# Nanobody mutations against an Actinoplanes subtilisin inhibitor domain-containing protein

Target, numbered sequentially: MIGLAATLAAVAGAAGPAAADTGDSGPRGAAHSKLTLTYQAKVVHLTCRPAGGDHPRPVQACATLRDIDGNPSRLKPGDAFCMLLYAPVTARVQGTWEGRSVRWQQTYGNSCEMARATGVLFQF

Starting nanobody, also numbered sequentially: QVQLQESGGGLVQPGGSLRLSCAASGDVSLVIQVGWYRQSPGKQRELVATIDVVGSTYHVYSVKGRFTISRENAKNAWYLQMNSLKPEDTGVYYCHAGLWTGGESWGQGTQVTVSS

Here is the predicted structure of the unmutated complex.
């Protein structure tokens, strides 16, 4: 009696890219997060879950906020090259993140330094 | 890697205009800030104008109101519109990119000569 040997091939799964905030693009009701982002005279309204509003890149903006649990005080400046120009700008985030109130602002020495610290959030 | 190529320099009379172009190739998403610099004979390279990824611009006092930096995202290009040119604007103009990685890239330069 020859037994059938089942060989299980272990498939080493490649780690896929971290899922961006794909948002629930279907209608499910009110957004879980509603934020107003302000720098100087520019204002956008961002929603997350689903990603939307008038931010030019709402999916990426929501992903950035999700990585910091909706808390802009956790933003860390990167290593990007910015010239040392004194032209201060103030960035603000106000509204709600998944039911929690958000009220944050930060003044940067210039807008390049703001972008270096905040990524896509204020690229509008 | 980001490569920059300037164009649009030349000879112009005082009061004239030129438009410089800076085309970027390679991983252009790495660019956080672009600047135009110039170097006159016997002098150090100096900043002329900058534009960053959020669209904010800066122009040095000597060119403010005469020069305008701008960006065309569809072409991965930046421009310096130079109006009301003066002999003291003569020099080699360089495009510079600051990168998200902390590095920087320079073009090879384009000559601008303002003389009667």
């Amino acid at each position: 009696m020859i037994g059938l040997a089942a060989t299980l091939a272990a498939v080493a799964g490649a780690a896929g890219p971290a899922a961006a905030d794909t948002g629930d693009s279907g209608p499910r009701g009110a957004a879980h997060s509603k934020l107003t982002l302000t720098y100087q005279a520019k204002v956008v309204h961002l929603t997350c879950r689903p990603a939307g509003g008038d931010h030019p890149r709402p999916v990426q903006a929501c992903a950035t906020l999700r990585d910091i649990d909706g808390n802009p005080s956790r933003l860390k400046p990167g290593d990007a090259f910015c010239m040392l120009l004194y032209a201060p700008v103030t960035a603000r985030v106000q509204g709600t993140w998944e039911g929690r109130s958000v009220r944050w602002q930060q003044t940067y020495g210039n807008s390049c330094e703001m972008a270096r610290a905040t990524g896509v959030l204020f690229q509008f | 890697q980001v490569q920059l190529q300037e164009s649009g320099g030349g000879l112009v009379q005082p009061g004239g205009s030129l438009r410089l172009s800076c085309a970027a190739s390679g991983d252009v998403s790495l660019v956080i800030q672009v600047g135009w610099y110039r170097q006159s004979p016997g002098k150090q390279r100096e900043l002329v104008a900058t534009i960053d990824v959020v669209g904010s611009t800066y122009h040095v006092y000597s060119v403010k109101g005469r020069f305008t930096i701008s960006r065309e995202n569809a072409k991965n290009a930046w421009y310096l519109q130079m109006n009301s040119l003066k002999p003291e604007d003569t020099g080699v103009y360089y495009c510079h990119a600051g990168l998200w990685t902390g590095g920087e890239s320079w073009g090879q330069g384009t000559q601008v000569t303002v003389s009667s």

All structures and outcomes here came from computation, and no binding was measured.

## 1. I32M+W100L+G103I

With I32M+W100L+G103I, predicted binding fell far below that of the starting nanobody, the first reference. Binder I32 (CDR1) had rested against target A80, C112 and R116. In CDR3, W100 had covered target A115 and R116, while G103 only grazed target F81. The variant could not be placed reliably, leaving the cause unresolved.

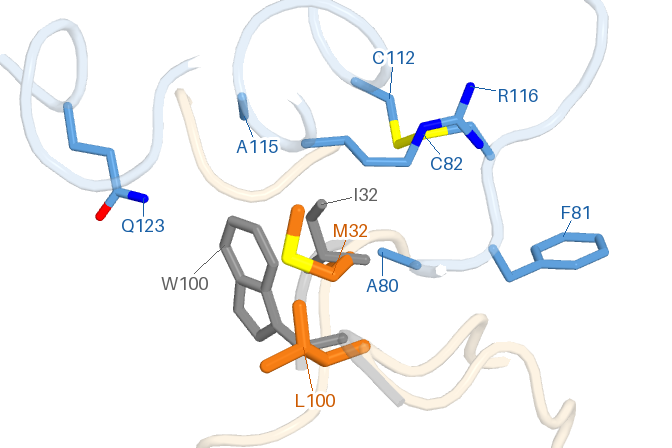
I32M and W100L near target A80, C112 and R116, with old side chains gray, new ones orange and target residues blue. Only one of the repeated predictions is pictured each time, with dashes for its possible hydrogen bonds; a bond that most other predictions lack is treated as absent in the text.

## 2. V54L

V54L pushed predicted binding upward. In CDR2, valine had contacted target Y39, M114 and Q123. Leucine kept these and reached target S111 and A115, while its backbone hydrogen bond moved from target Y39 to K42. The longer side chain probably filled this largely nonpolar patch better. This variant became the reference.

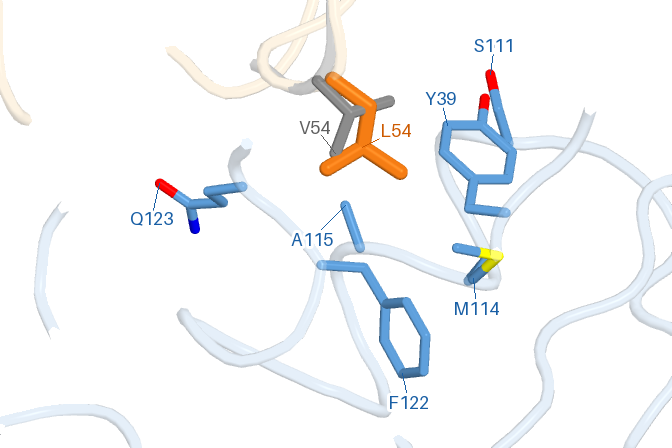
V54L among target Y39, M114, A115 and Q123.

## 3. L54V+G103R+E104G

L54V+G103R+E104G was predicted to bind far more loosely than the reference. It shortened the binder's new leucine, placed a bulky cation in CDR3 and removed the E104 side chain that had lain against target F81. No dependable binding mode emerged.

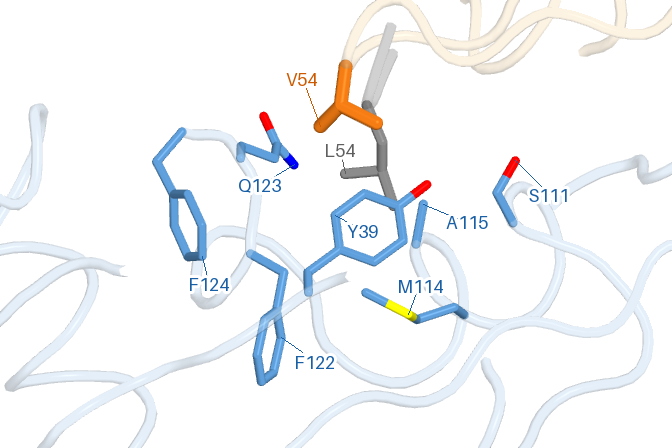
L54V, laid onto the reference pose, near target Y39, M114 and F122.

## 4. L54V+E104G

L54V+E104G made the nanobody bind much worse in the model, again without a trustworthy placement. This variant was simply the starting nanobody, which did have a defined interface, plus E104G. The glutamate therefore seemed to matter here, perhaps through its contact with target F81 or by keeping CDR3 less flexible.

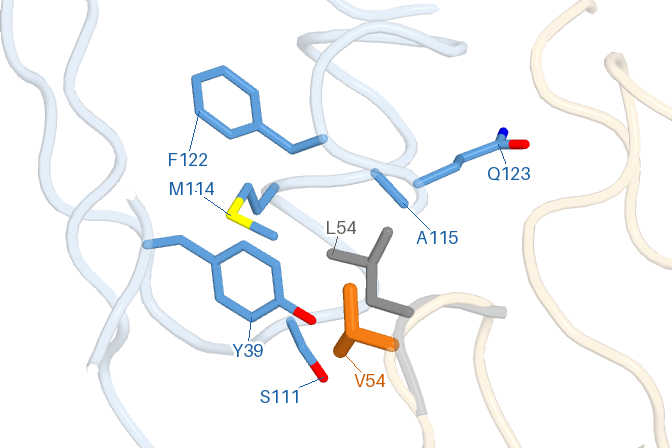
L54V beside target Y39, M114 and A115.

## 5. L54G+S56P+G98A

The complex bearing L54G+S56P+G98A was predicted to be far looser, and its geometry was uncertain. In CDR2, glycine removed the leucine's packing, and proline could not reproduce the hydrogen bond from binder S56 to target Y39. Binder G98 (CDR3) had only brushed target F81.

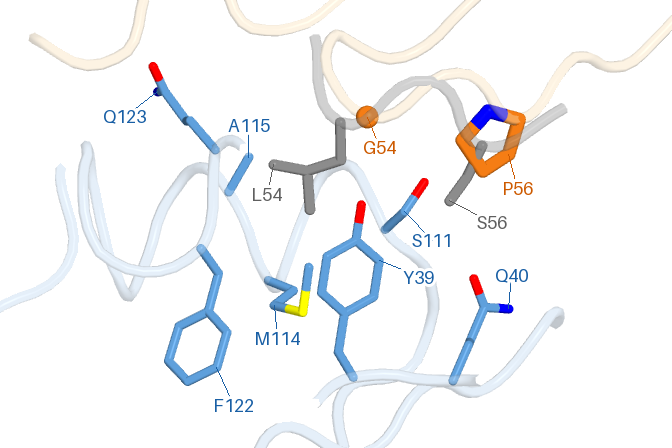
L54G and S56P near target Y39, S111 and M114.

## 6. I32L+V53W+G103R

Under I32L+V53W+G103R, predicted binding dropped steeply. Binder I32 had fitted against target A80, C112, A115 and R116, and V53 (CDR2) against target Q123. Reshaping the first and greatly enlarging binder positions 53 and 103 may have spoiled the fit, but no reliable structure was available to check.

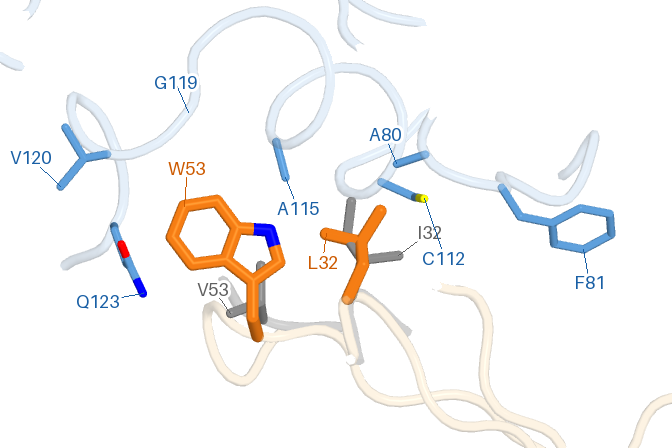
I32L and V53W near target A80, A115 and Q123.

## 7. I32R+L54W+Y58I

I32R+L54W+Y58I drove predicted binding sharply down and left the orientation unsettled. It put a positive charge where binder I32 had met target R116, a large ring in the leucine's patch, and a shorter side chain where binder Y58 (CDR2) had met target L85. Repulsion, crowding and lost packing were all plausible.

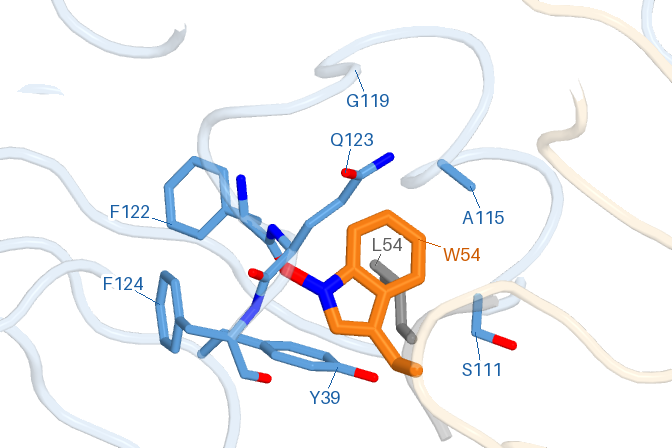
L54W near target Y39, A115 and F122.

## 8. S56G+W100N

S56G+W100N was predicted to bind more tightly than the reference. Binder position 56 gave up its hydrogen bond to target Y39. Binder W100 had made a main-chain hydrogen bond with target A80; N100 made one with target D79, bonded to the backbone of target A80 and R116, and nestled against target G78 and R116.

A small amide plausibly suited these exposed backbone groups, although neither mutation was tested alone. Target M83 also gained contacts with binder L47 and Y58, while losing those with binder Q33 and Y37. This variant became the reference.

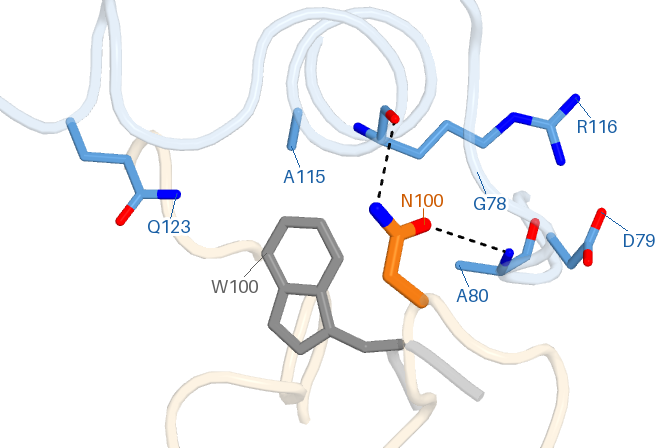
W100N beside target G78, D79, A80 and R116.

## 9. G56S+Y58E

G56S+Y58E made the nanobody a much poorer binder in the prediction. Like the glycine, binder S56 hardly reached target S111. Binder Y58 had lain across target M83 and L85, whereas glutamate only skimmed L85, and binder L47 also lost target M83. Since earlier references had carried S56, the likelier cause was replacing a ring with a charge beside nonpolar side chains.

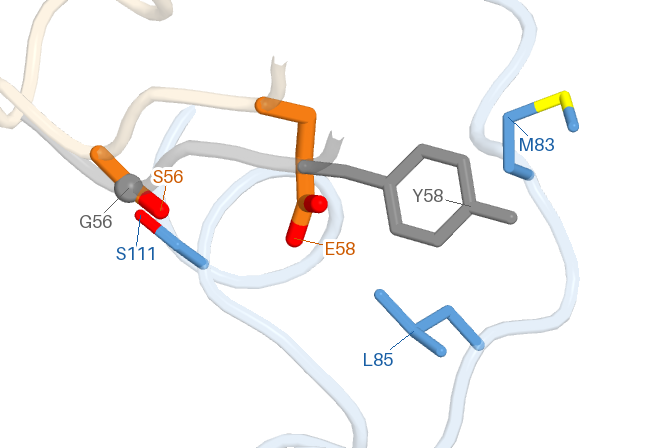
Y58E and G56S with target M83, L85 and S111.

## 10. Q33V+V34I+L99F

The complex bearing Q33V+V34I+L99F was predicted to be tighter. In CDR1, position 33 only grazed target F81 and C112 before and after, and position 34 made no lasting contact. In CDR3, F99 formed a main-chain hydrogen bond with target A80, which L99 had merely brushed. The mutations may have helped by adjusting loop shape, but their effects were inseparable. This variant became the reference.

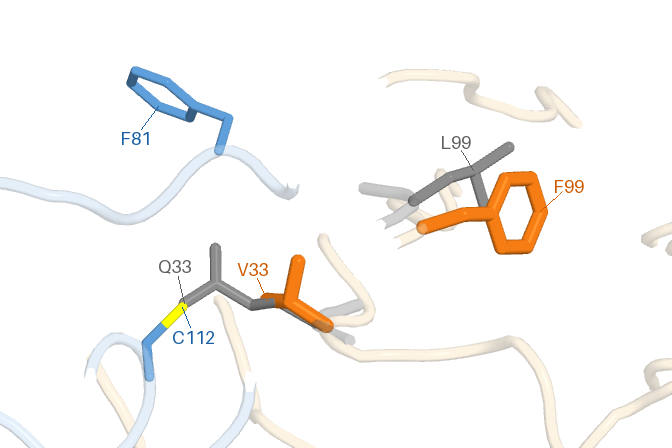
L99F and Q33V near target F81 and C112.

## 11. D52R+N100Q

With D52R+N100Q, predicted binding went down heavily, and no credible arrangement was found. Binder D52 (CDR2) had hydrogen-bonded to target S111 and the backbone of target C112, a helical site that arginine's length and opposite charge probably suited poorly. Glutamine also moved the amide of binder position 100 one carbon outward.

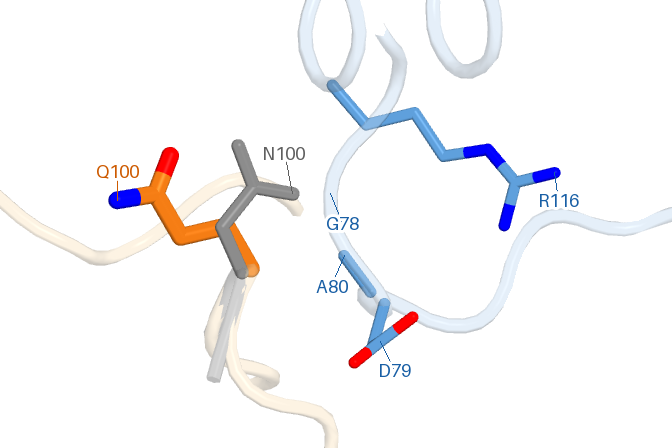
N100Q, laid onto the reference pose, near target G78, D79, A80 and R116.

## 12. V33Q+N100W

V33Q+N100W, which restored two starting residues, pushed predicted binding downward. Binder Q33 bonded to the backbone of target M83, and W100 contacted target A80 and A115. However, the asparagine's bonds to target D79 and R116 disappeared, as did the bond from binder F99 to target A80 and the packing of binder L47 and Y58 on target M83. The regained contacts apparently did not compensate.

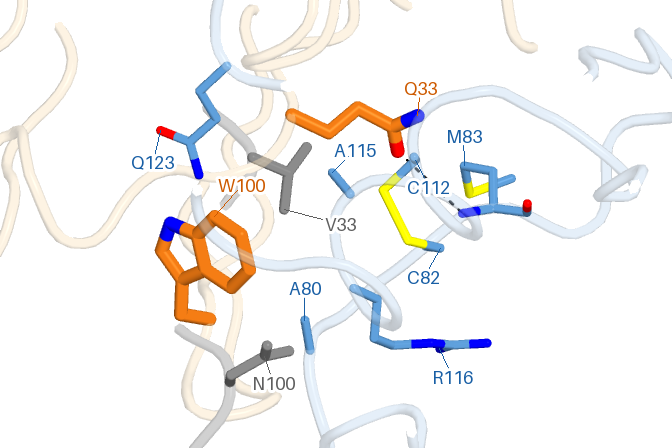
N100W and V33Q near target A80, M83, A115 and R116.

## 13. S29D+G56D+G102R

S29D+G56D+G102R was expected to bind far more loosely. Binder D56 gained a hydrogen bond to target S111, and R102 (CDR3) a salt bridge to target D79, while position 29 (CDR1) lost a faint contact with target R57. Meanwhile, binder L54 came away from target M114 and F122, and N100 from target G78. The new polar contacts may have come at the expense of better packing.

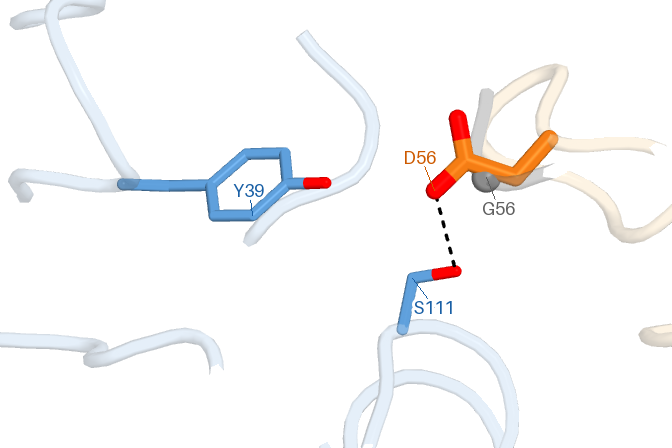
G56D beside target Y39 and S111.

## 14. D52N+L54V+N100S

D52N+L54V+N100S greatly weakened modelled binding. Binder N52 kept the hydrogen bond to target S111 but lost the one to the C112 backbone. Binder S100 retained only the main-chain bond to target D79. Because V54 still reached all the leucine's partners, the contacts pointed more toward the two polar positions, without isolating either.

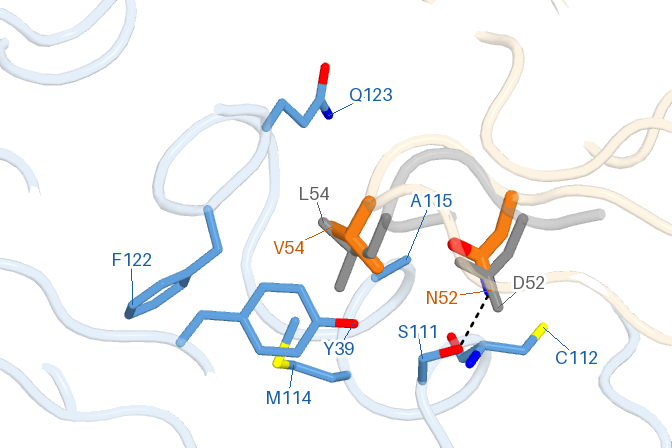
L54V and D52N near target Y39, S111, C112 and M114.

## 15. G102S

The complex bearing G102S was predicted to be about as tight as the reference. Binder G102 had lightly touched target D79; serine added a hydrogen bond to it through the binder's backbone, and binder V33 settled against target C112. These additions brought no clear benefit, so glycine stayed.

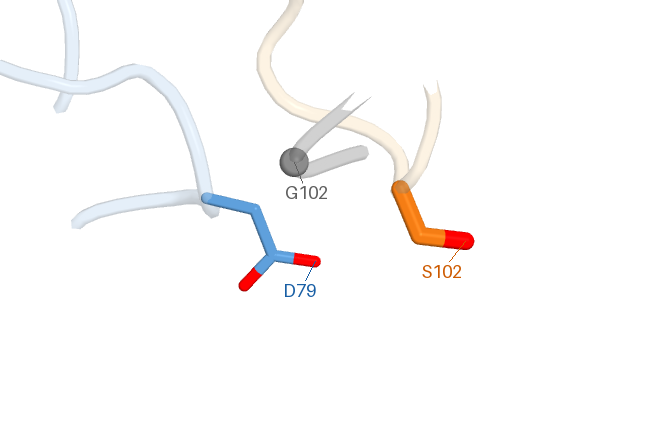
G102S beside target D79.

## 16. L54A+G102N

With L54A+G102N, predicted binding fell a long way. Binder L54 had contacted target Y39, M114, A115, F122 and Q123, but alanine reached only Y39, probably leaving the patch underfilled. Binder N102 leaned on target D79, while N100 shifted its main-chain bond from target D79 to G78 and F99 lost its bond to target A80. Either disturbance could have contributed.

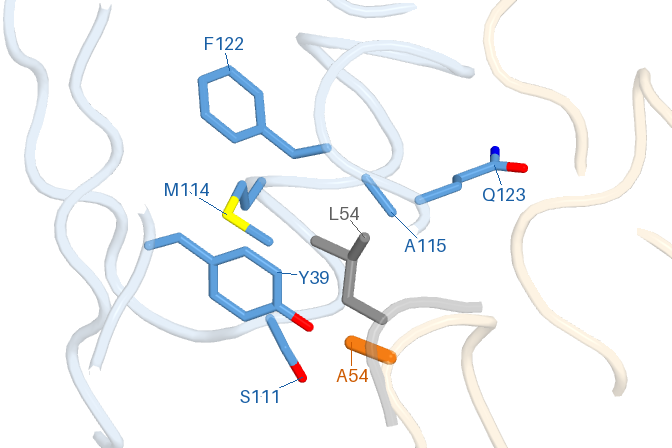
L54A facing target Y39, M114, A115 and F122.

## 17. V33T+N100Y

V33T+N100Y moved predicted binding downward. Binder T33, like valine, made only glancing contact. Binder Y100 formed main-chain bonds with target D79 and A80, but lost the asparagine's packing on target G78 and its bond to the R116 backbone. Binder F99 again lost its bond to target A80. As in variant 12, a ring seemed a poorer fit than the amide, though position 33 changed both times.

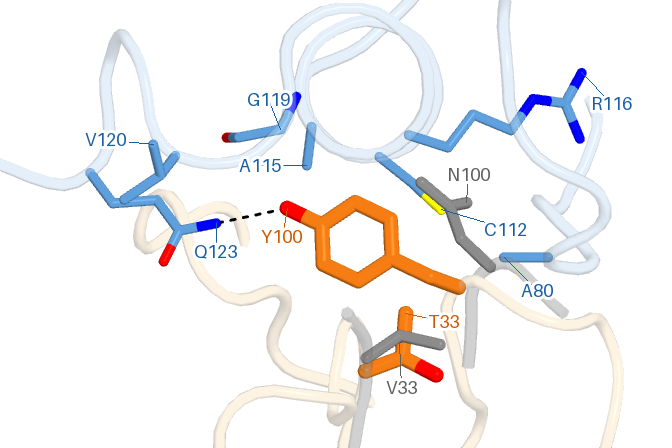
N100Y and V33T near target A80, C112 and R116.

## What this target wanted

The best design was variant 10, carrying Q33V+V34I+V54L+S56G+L99F+W100N. It had a confidently modelled interface and was predicted to bind far better than the starting nanobody.

Final sequence: QVQLQESGGGLVQPGGSLRLSCAASGDVSLVIVIGWYRQSPGKQRELVATIDVLGGTYHVYSVKGRFTISRENAKNAWYLQMNSLKPEDTGVYYCHAGFNTGGESWGQGTQVTVSS

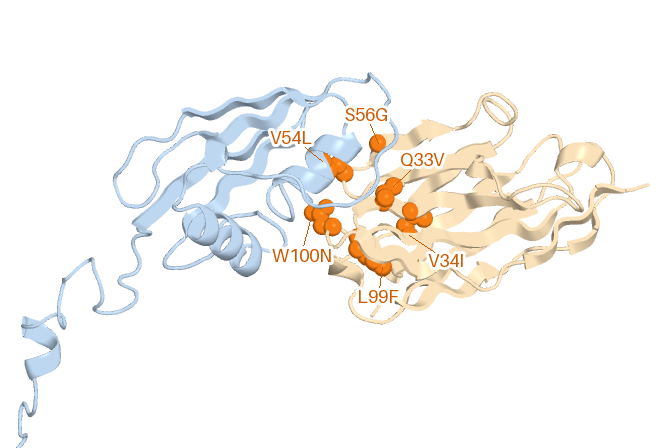
The final complex, with the target pale blue, the binder pale orange and side chains that differ from the start as orange spheres.

The predictions favored a medium-sized hydrophobic side chain at binder position 54, with leucine filling the patch around target Y39, M114, A115 and F122. This was the only gain traced to a single mutation. Further packing came from binder I32 on target A80, A115 and R116, binder V53 on target Q123, and binder L47 and Y58 on target M83, with Y58 also covering target L85.

At the polar sites, the predictions favored short side chains able to bond to the target's backbone: binder D52 at target S111 and C112, and binder N100 between the target's G78–A80 loop and R116. Binder F99 added a main-chain bond to target A80.

The predictions argued against removing binder E104 and, on evidence from combined mutations, against very small or very large residues at position 54, a charge at 58, or replacing D52 or N100. Extra hydrogen bonds and salt bridges at positions 56 and 102 came with no predicted gain.